Learning from a computed binder to a DUF4873 domain protein

The target is a DUF4873 domain-containing protein from an Acidimicrobiia bacterium, and the chain used here may be only one domain of it. The binder is a minibinder of 81 residues. All the structures and all the verdicts below come from computation; no experiment has checked them.

Target sequence: MSYQGYVRVIGEGGNILDVVEASLGAIDHPGHRWGGTMIVWSGGALDGKTMMVDLEVPGSFRAPALILPGPVSGKQRQVSVLGSGDSPFGS

Starting binder sequence: SNFSDEEAEAIADIFFLKAMGPYGLSPKEARKLYLEQAVENGDDWFAAEFEHDGYAYKAVFEVEEDATLTVSVDRMSLSDN

Structure prediction before any mutation:
């Protein structure tokens, strides 16, 4: 199961921090069954930050995830996603 | 961004024209197709990024219970580093 598209990134208190393109799927990582990458704009709310968020795939539940900053390419940064609990896509 | 509803709709029409104009569809016809696809997919919202006149825009479309789209738009600077 995989998801390619936009997600809402939800911060503390339920505030939408950003809407970004994501590539999510099953991963082989201890303690995490799903994850992938997001692409964020340089200088935005998510740029360069390691934090817990909720990710919202359209039409699905908000799922907790840890995000970690990755490589910068031009005006964008790749952000790794380590999801918690059930996958919010492919149900 | 501080776009009024009317301004946000006008900016969203630029996206629809860019997306479906090559297929001969008006923004109104394109909006209907995007709404129908979202409903078929079970999506309650979707988003798009597009460039126009030197700016990058992010549009978020909410799929309402009455089968209409409402839109909010943010403008981003391409020159910001």
């Amino acid at each position: 199961m995989s998801y390619q598209g936009y997600v809402r990134v939800i911060g503390e208190g339920g505030n939408i921090l950003d809407v970004v393109e994501a590539s999510l799927g099953a991963i082989d990582h201890p303690g995490h069954r799903w994850g992938g990458t997001m692409i964020v704009w340089s200088g935005g709310a998510l740029d360069g930050k390691t934090m817990m968020v909720d990710l919202e795939v359209p039409g699905s539940f908000r799922a907790p995830a840890l995000i970690l900053p990755g490589p910068v390419s031009g005006k964008q940064r790749q952000v790794s996603v380590l999801g918690s609990g059930d996958s919010p896509f492919g149900s | 961004s501080n776009f009024s509803d009317e301004e946000a709709e006008a900016i969203a029409d630029i996206f629809f024209l860019k997306a479906m104009g090559p297929y001969g569809l008006s923004p109104k016809e394109a909006r209907k197709l995007y709404l129908e696809q979202a409903v078929e997919n079970g999506d309650d919202w979707f988003a798009a990024e597009f460039e126009h006149d030197g700016y990058a825009y992010k549009a978020v479309f909410e799929v309402e219970e009455d089968a209409t789209l409402t839109v909010s738009v943010d403008r981003m600077s391409l020159s910001d580093n």

The site on the target is built mostly from strands, with loops at its edge. Its strand residues are Y6, V7, R8, D18, V19, V20, E21, W41, E56 and Q76, and its loops add S42, V57, P58, G59 and K75. So the surface mixes aromatic rings, greasy valines and charges of both signs.

The starting binder meets it mainly with three strands. On strand 1, W45 lies across the target's Y6, V7, R8, V19, E56 and P58 and hydrogen-bonds to E56, while A47 and E49 sit against Y6. On strand 2, K58 forms a salt bridge with D18, V60 rests on V19, and E62 forms a salt bridge with R8. On strand 3, M76 covers W41. In the loop before strand 1, D43 touches P58, and D44 hydrogen-bonds to the backbone of G59 despite lying near the like-charged E56. This is the first incumbent.

What happens if the loop and strand 1 both gain aromatic rings, with D to F at position 44 and A to Y at position 47? The candidate is expected to be a much weaker binder, and the incumbent stays. D44 had its hydrogen bond to G59 and A47 its small contact with Y6; the new model has no dependable placement on the target. A likely reason is bulk at 47 or the lost polar group at 44, but the pair cannot be separated.

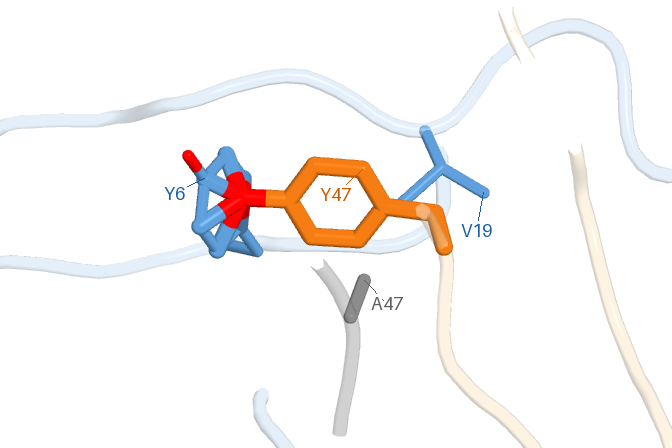
The A47Y mutation in close-up, with the old side chain gray, the new one orange and the target's Y6 and V19 blue. Dashes in these pictures mark polar contacts in a single prediction; the text goes by what most predictions agree on, which may be fewer bonds.

Could the large ring at the center of strand 1 be exchanged for a polar chain, W to Q at position 45, along with S to R at position 79 in the end loop? The modelled interaction gets far weaker, so the incumbent is kept. W45 had the broadest contact in the interface, whereas S79 only grazed K75. Losing the aromatic surface probably matters, though R79 also places a positive charge near a lysine.

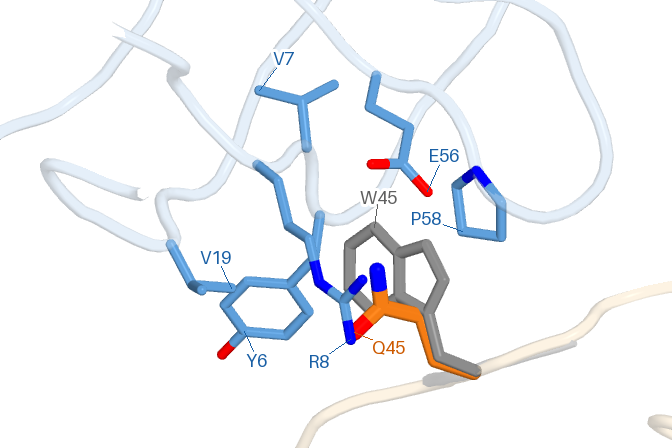
The W45Q mutation laid onto the earlier design's pose, with target residues Y6, V7, R8, V19, E56 and P58.

What does a single new negative charge do near the end of strand 3, S to D at position 77? It is computed to be strongly unfavorable, and the incumbent stands. S77 has no lasting contact with the target here, and D77 comes with no reliable pose. An acid near K75 might sound helpful, so the contacts leave this result unexplained.

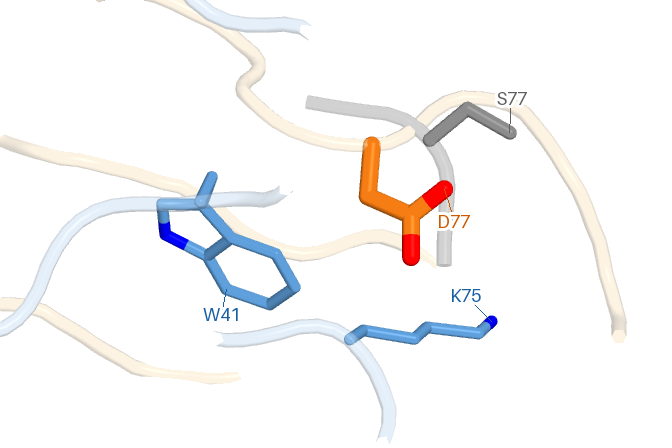
The S77D mutation laid onto the earlier design's pose, with target residues W41 and K75.

If position 45 should be greasy, would a flexible chain do as well as a ring, W to M at position 45? The modelled interface deteriorates sharply, and W45 remains. This mutation is alone, so the drop belongs to it. Methionine is nonpolar but has no flat aromatic face to spread over Y6, V7, V19 and P58, which is the probable cause.

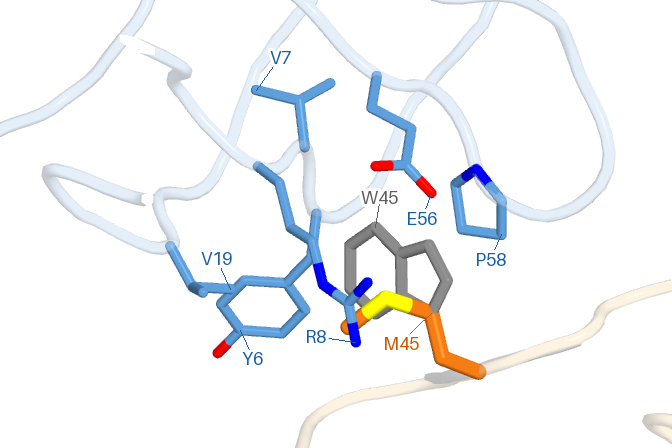
The W45M mutation laid onto the earlier design's pose, with target residues Y6, V7, R8, V19, E56 and P58.

How does the sheet take three changes at once: E to R at position 49, V to N at position 60 and D to Y at position 80? This candidate is expected to be a far weaker binder and is dropped. E49 bonded to Y6 through its backbone and also touched its side, V60 rested on V19, and D80 hardly reached K75. Placing polar asparagine against a valine is a plausible fault, but so is the reversed charge at 49.

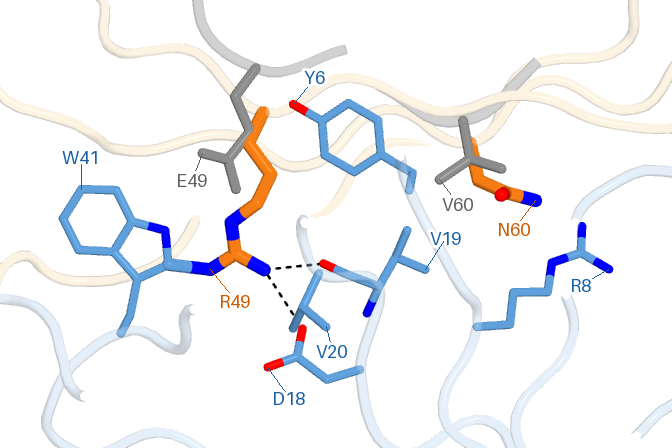
The E49R and V60N mutations, with target residues Y6, R8, D18, V19, V20 and W41.

Can the small residue facing Y6 become a modest polar one, A to N at position 47? On its own, the mutation makes the modelled interaction far weaker, and A47 is retained. The alanine's contact with Y6 gives way to a model without a trustworthy position. Asparagine is both larger and more polar, and either property could be at fault.

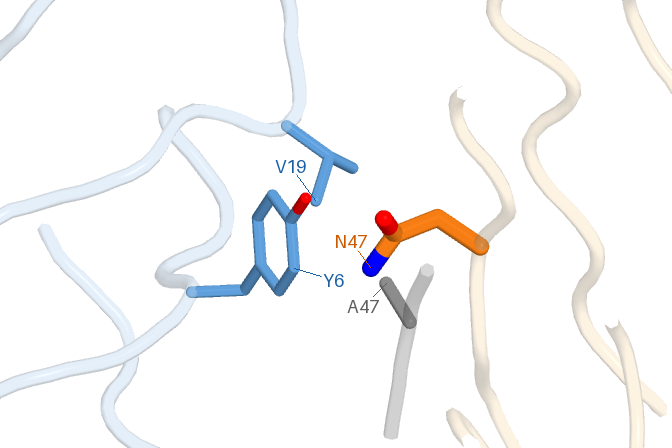
The A47N mutation, with target residues Y6 and V19.

Would a still smaller polar residue be accepted there, A to S at position 47, if E to L at position 62 came with it? The pair is computed to be strongly unfavorable, so neither is carried forward. The loss at 62 is easy to see: leucine has no charge to pair with the target's R8. That may be the main cost, but the serine is not cleared, since it was not tried alone.

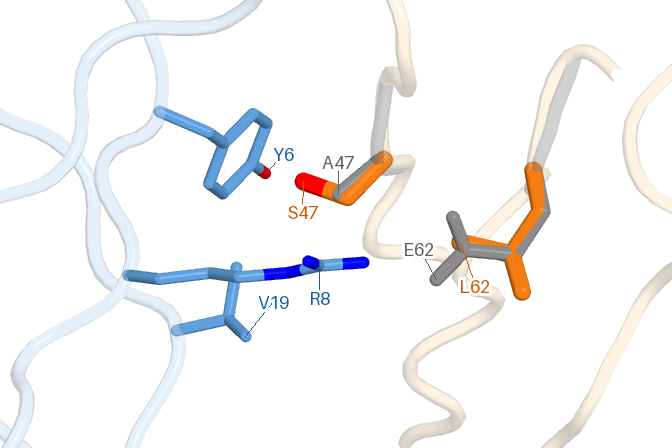
The A47S and E62L mutations laid onto the earlier design's pose, with target residues Y6, R8 and V19.

What about a position away from the interface, Q to R at position 37 in helix 2? The modelled interaction gets stronger, and R37 joins the incumbent. Neither the old nor the new side chain has lasting contact with the target. Elsewhere, E49 now forms a hydrogen bond to Y6, but the contacts do not show how a helix residue brings that about.

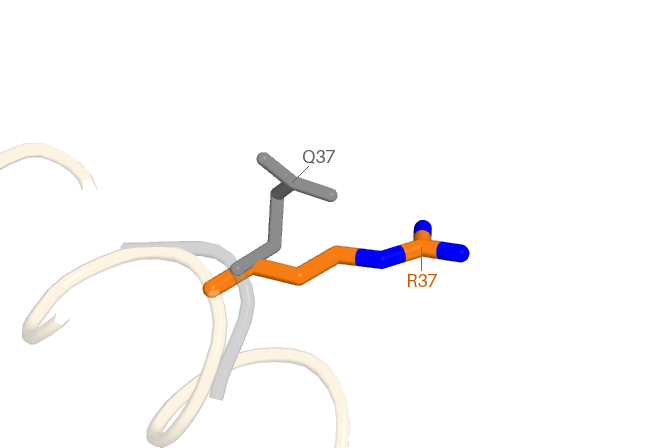
The Q37R mutation, with no target residue close enough to be drawn.

With that background, does position 47 accept a charge, A to E? The modelled interface deteriorates badly, and alanine stays. A longer, charged chain replaces a small nonpolar one beside the ring of Y6, and the model loses its defined pose. Size and charge are both reasonable suspects.

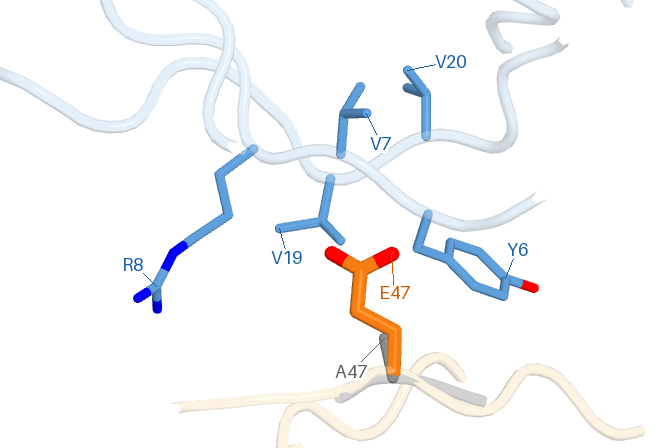
The A47E mutation laid onto the earlier design's pose, with target residues Y6, V7, R8, V19 and V20.

Suppose the polarity of two contacts is swapped, with D to V at position 44 and V to R at position 60. What then? The candidate is expected to be a much weaker binder, and the incumbent is unchanged. Valine at 44 cannot make the side-chain hydrogen bond to G59, and arginine at 60 brings charge to where a nonpolar chain met V19. Both changes look costly, yet their shares are unknown.

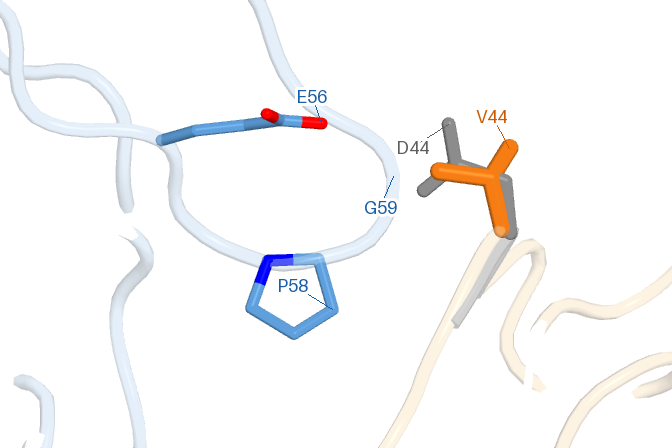
The D44V mutation laid onto the earlier design's pose, with target residues E56, P58 and G59.

Do two more positions without target contact matter, A to S at position 19 in helix 1 and H to E at position 52 in strand 1? The modelled interface improves, and both mutations are carried forward. Neither new residue touches the target, but E49 gains a hydrogen bond to W41, K58 now lies against W41, and M76 reaches K75. Those gains fit the result, though which mutation prompts them is unclear.

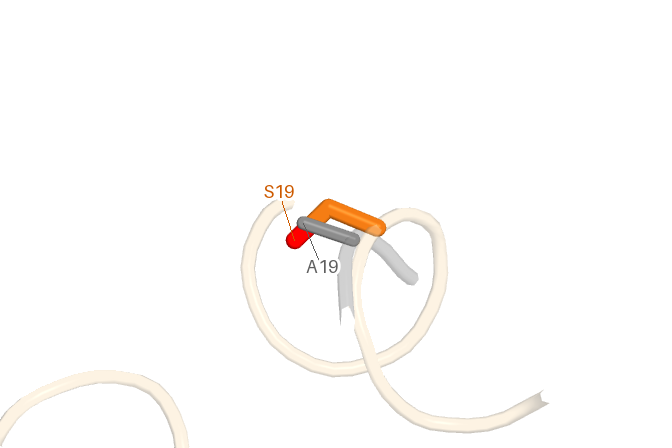
The A19S mutation, with no target residue close enough to be drawn.

What if two acids trade lengths, D to E at position 43 and E to D at position 62? The modelled interaction is essentially unchanged, so the incumbent keeps its place. E43 still touches P58, and D62 still forms the salt bridge with R8. Charge is conserved at both places, which probably explains the level result.

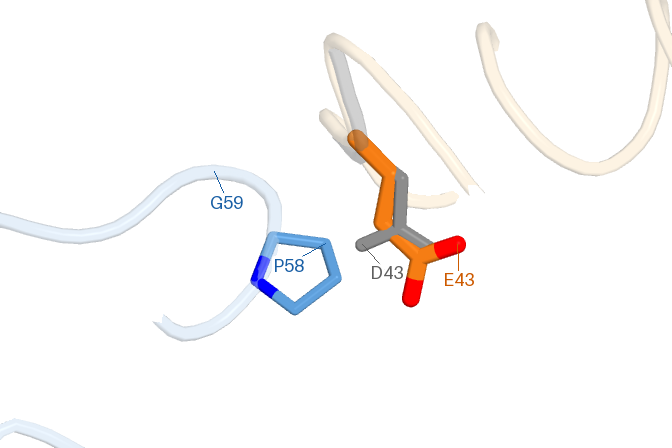
The D43E mutation, with target residues P58 and G59.

Now keep that same pair, D43E and E62D, and add A to R at position 56 in strand 2. Does a long chain there help? The candidate is computed to be unfavorable relative to the incumbent, which remains. R56 does gain contact with W41, but M76 loses its contact with K75, and so does the backbone hydrogen bond from S77. Since the pair alone was neutral, the drop points to arginine: a new contact may not repay the ones it displaces.

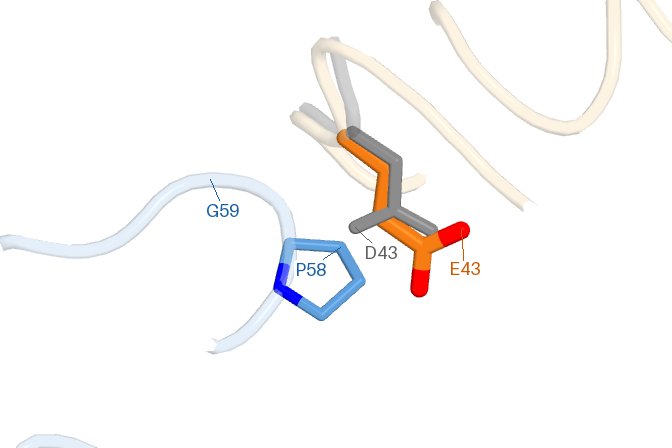
The D43E mutation, with target residues P58 and G59.

Can larger side chains fill the start of strand 1, with D to Y at position 43, A to M at position 47 and A to Y at position 48? The modelled interaction gets far weaker, and all three are dropped. D43 had touched P58, A47 had touched Y6, and A48 had only brushed it. Crowding is a fair guess, but three changes together hide the culprit.

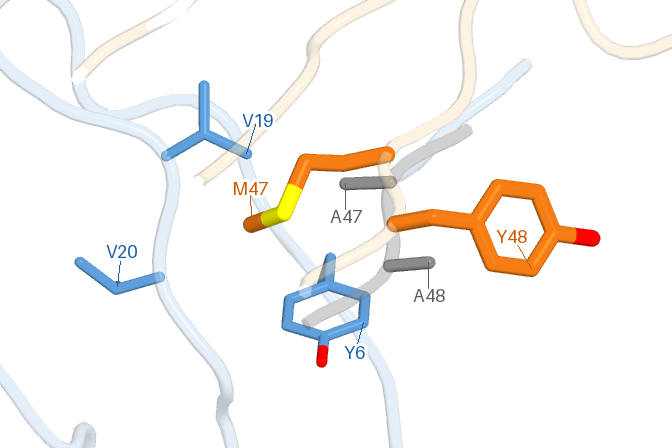
The A48Y and A47M mutations, with target residues Y6, V19 and V20.

Would a different greasy set do it: A to V at position 47, A to F at position 48 and A to L at position 56? It is expected to be a far weaker binder, so the incumbent holds. Here some contacts survive, with V47 on Y6 and L56 on W41, while F48 finds no lasting partner. E49 loses its hydrogen bond to W41, which may contribute, but the contacts do not account for so large a drop.

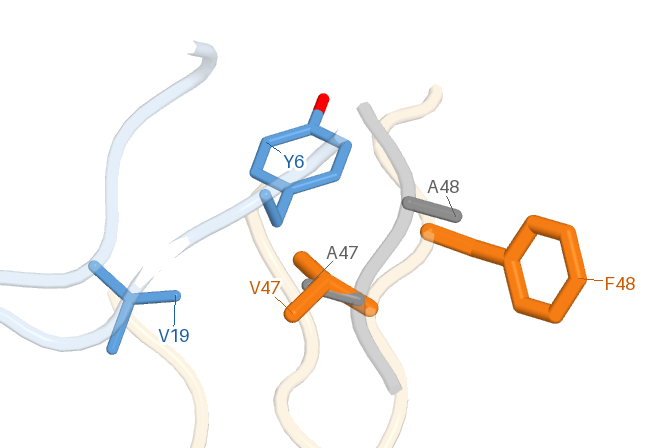
The A47V and A48F mutations, with target residues Y6 and V19.

What if the ring at 45 is kept but made smaller, W to F, together with A to E at position 10 in helix 1 and S to D at position 77? The modelled interaction gets stronger, and all three become part of the incumbent. F45 still covers V7, R8, V19, E56 and P58, though it gives up Y6 and the hydrogen bond to E56. D77 loses the backbone bond to K75 that S77 had, E10 touches nothing on the target, and D74 gains contact with W41. Keeping an aromatic ring may be what makes the change at 45 tolerable; the source of the gain is not evident.

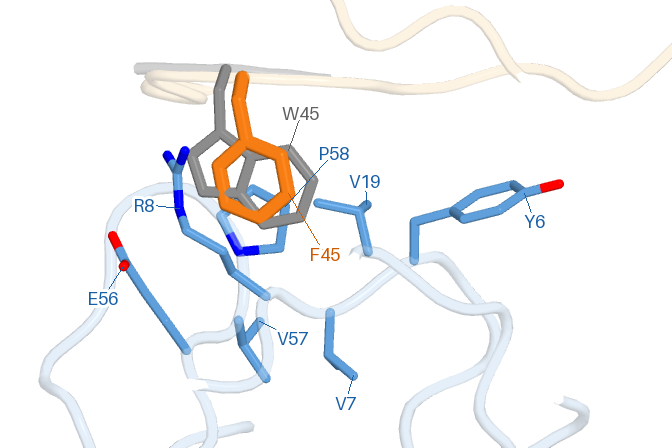
The W45F mutation, with target residues Y6, V7, R8, V19, E56, V57 and P58.

Is the length of the acid on strand 1 important, E to D at position 49? This lone mutation weakens the predicted binding, and E49 stays. D49 still hydrogen-bonds to Y6 and rests against it, but the hydrogen bond to W41 is gone. The side chain is shorter with the same charge, so reach is the likely issue.

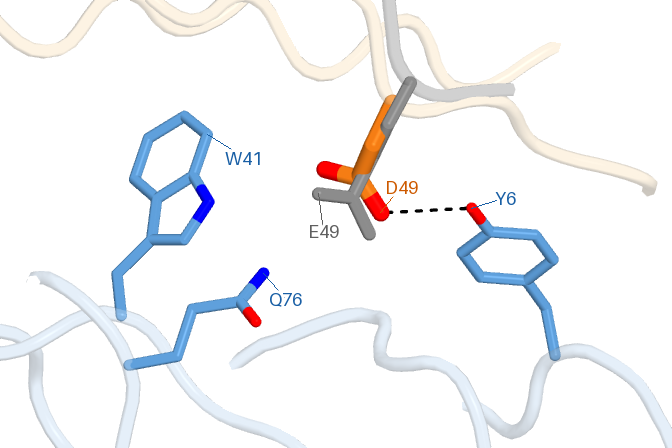
The E49D mutation, with target residues Y6, W41 and Q76.

How does the interface respond to prolines, D to P at position 44 and K to P at position 58? The modelled interface deteriorates severely, and both are rejected. Proline can replace neither D44's hydrogen bond to G59 nor K58's salt bridge with D18 and hydrogen bond to the backbone of V19. Losing those polar groups is a sufficient-looking reason, without saying which loss weighs more.

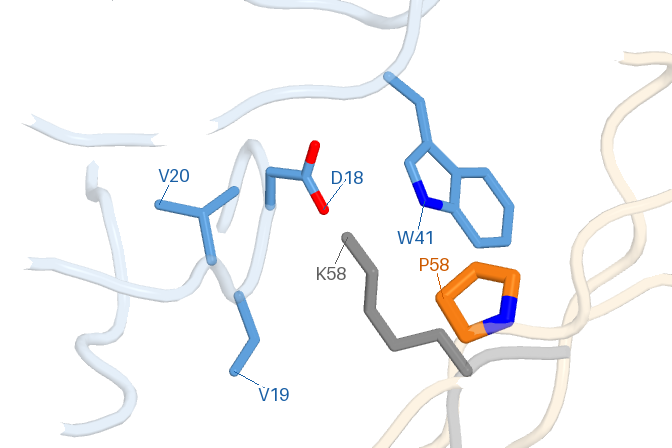
The K58P mutation laid onto the earlier design's pose, with target residues D18, V19, V20 and W41.

Can the charged pairs on strand 2 be given up, with K to M at position 58, E to S at position 62 and L to W at position 78 in the end loop? The candidate is computed to be strongly unfavorable, and the incumbent remains. M58 cannot pair with D18, nor S62 with R8, while L78 had barely met K75. The missing charges are the probable cause, though the tryptophan came along too.

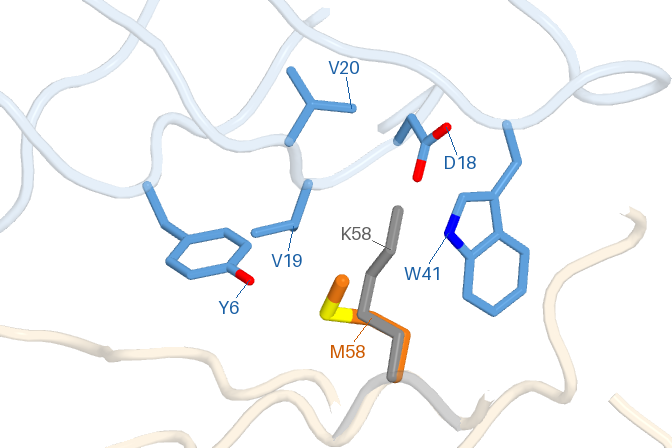
The K58M mutation laid onto the earlier design's pose, with target residues Y6, D18, V19, V20 and W41.

The overall best is therefore the incumbent carrying A10E, A19S, Q37R, W45F, H52E and S77D. It is predicted to bind far more strongly than the starting design, and its modelled pose is confident.

Final binder sequence: SNFSDEEAEEIADIFFLKSMGPYGLSPKEARKLYLERAVENGDDFFAAEFEEDGYAYKAVFEVEEDATLTVSVDRMDLSDN

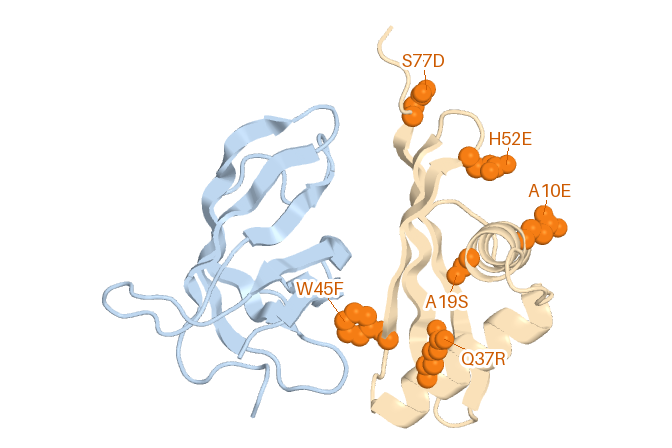
The whole final complex, with the target pale blue, the binder pale orange and the side chains that differ from the start shown as orange spheres.

What, then, does this target want from a binder? The predictions favor an aromatic side chain at position 45, over V7, V19 and P58: phenylalanine is accepted in company, while methionine alone fails and glutamine fails alongside another mutation. They favor alanine at 47, beside Y6. Every replacement there falls far behind, and asparagine and glutamate do so on their own. At 49 they favor glutamate, long enough to reach both Y6 and W41.

Charge matters on strand 2. The predictions favor a lysine at 58 facing D18 and an acid at 62 facing R8, where aspartate seems to serve as well as glutamate. A nonpolar valine at 60 suits V19, and an aspartate at 44 suits G59, but every test at 58, 60 and 44 came with other mutations, so these lessons are less certain. An acid at 43 is enough beside P58, and M76 usefully covers W41 and K75.

What to avoid is bulk at 47, loss of the ring at 45, and loss of charge at 58 or 62. Arginine at 56 also looks unhelpful, even though it touches W41. Two cautions remain. S77D fails alone yet sits in the best design, so its effect seems to depend on its surroundings. And Q37R improves the prediction without touching the target, so positions outside the interface deserve testing too.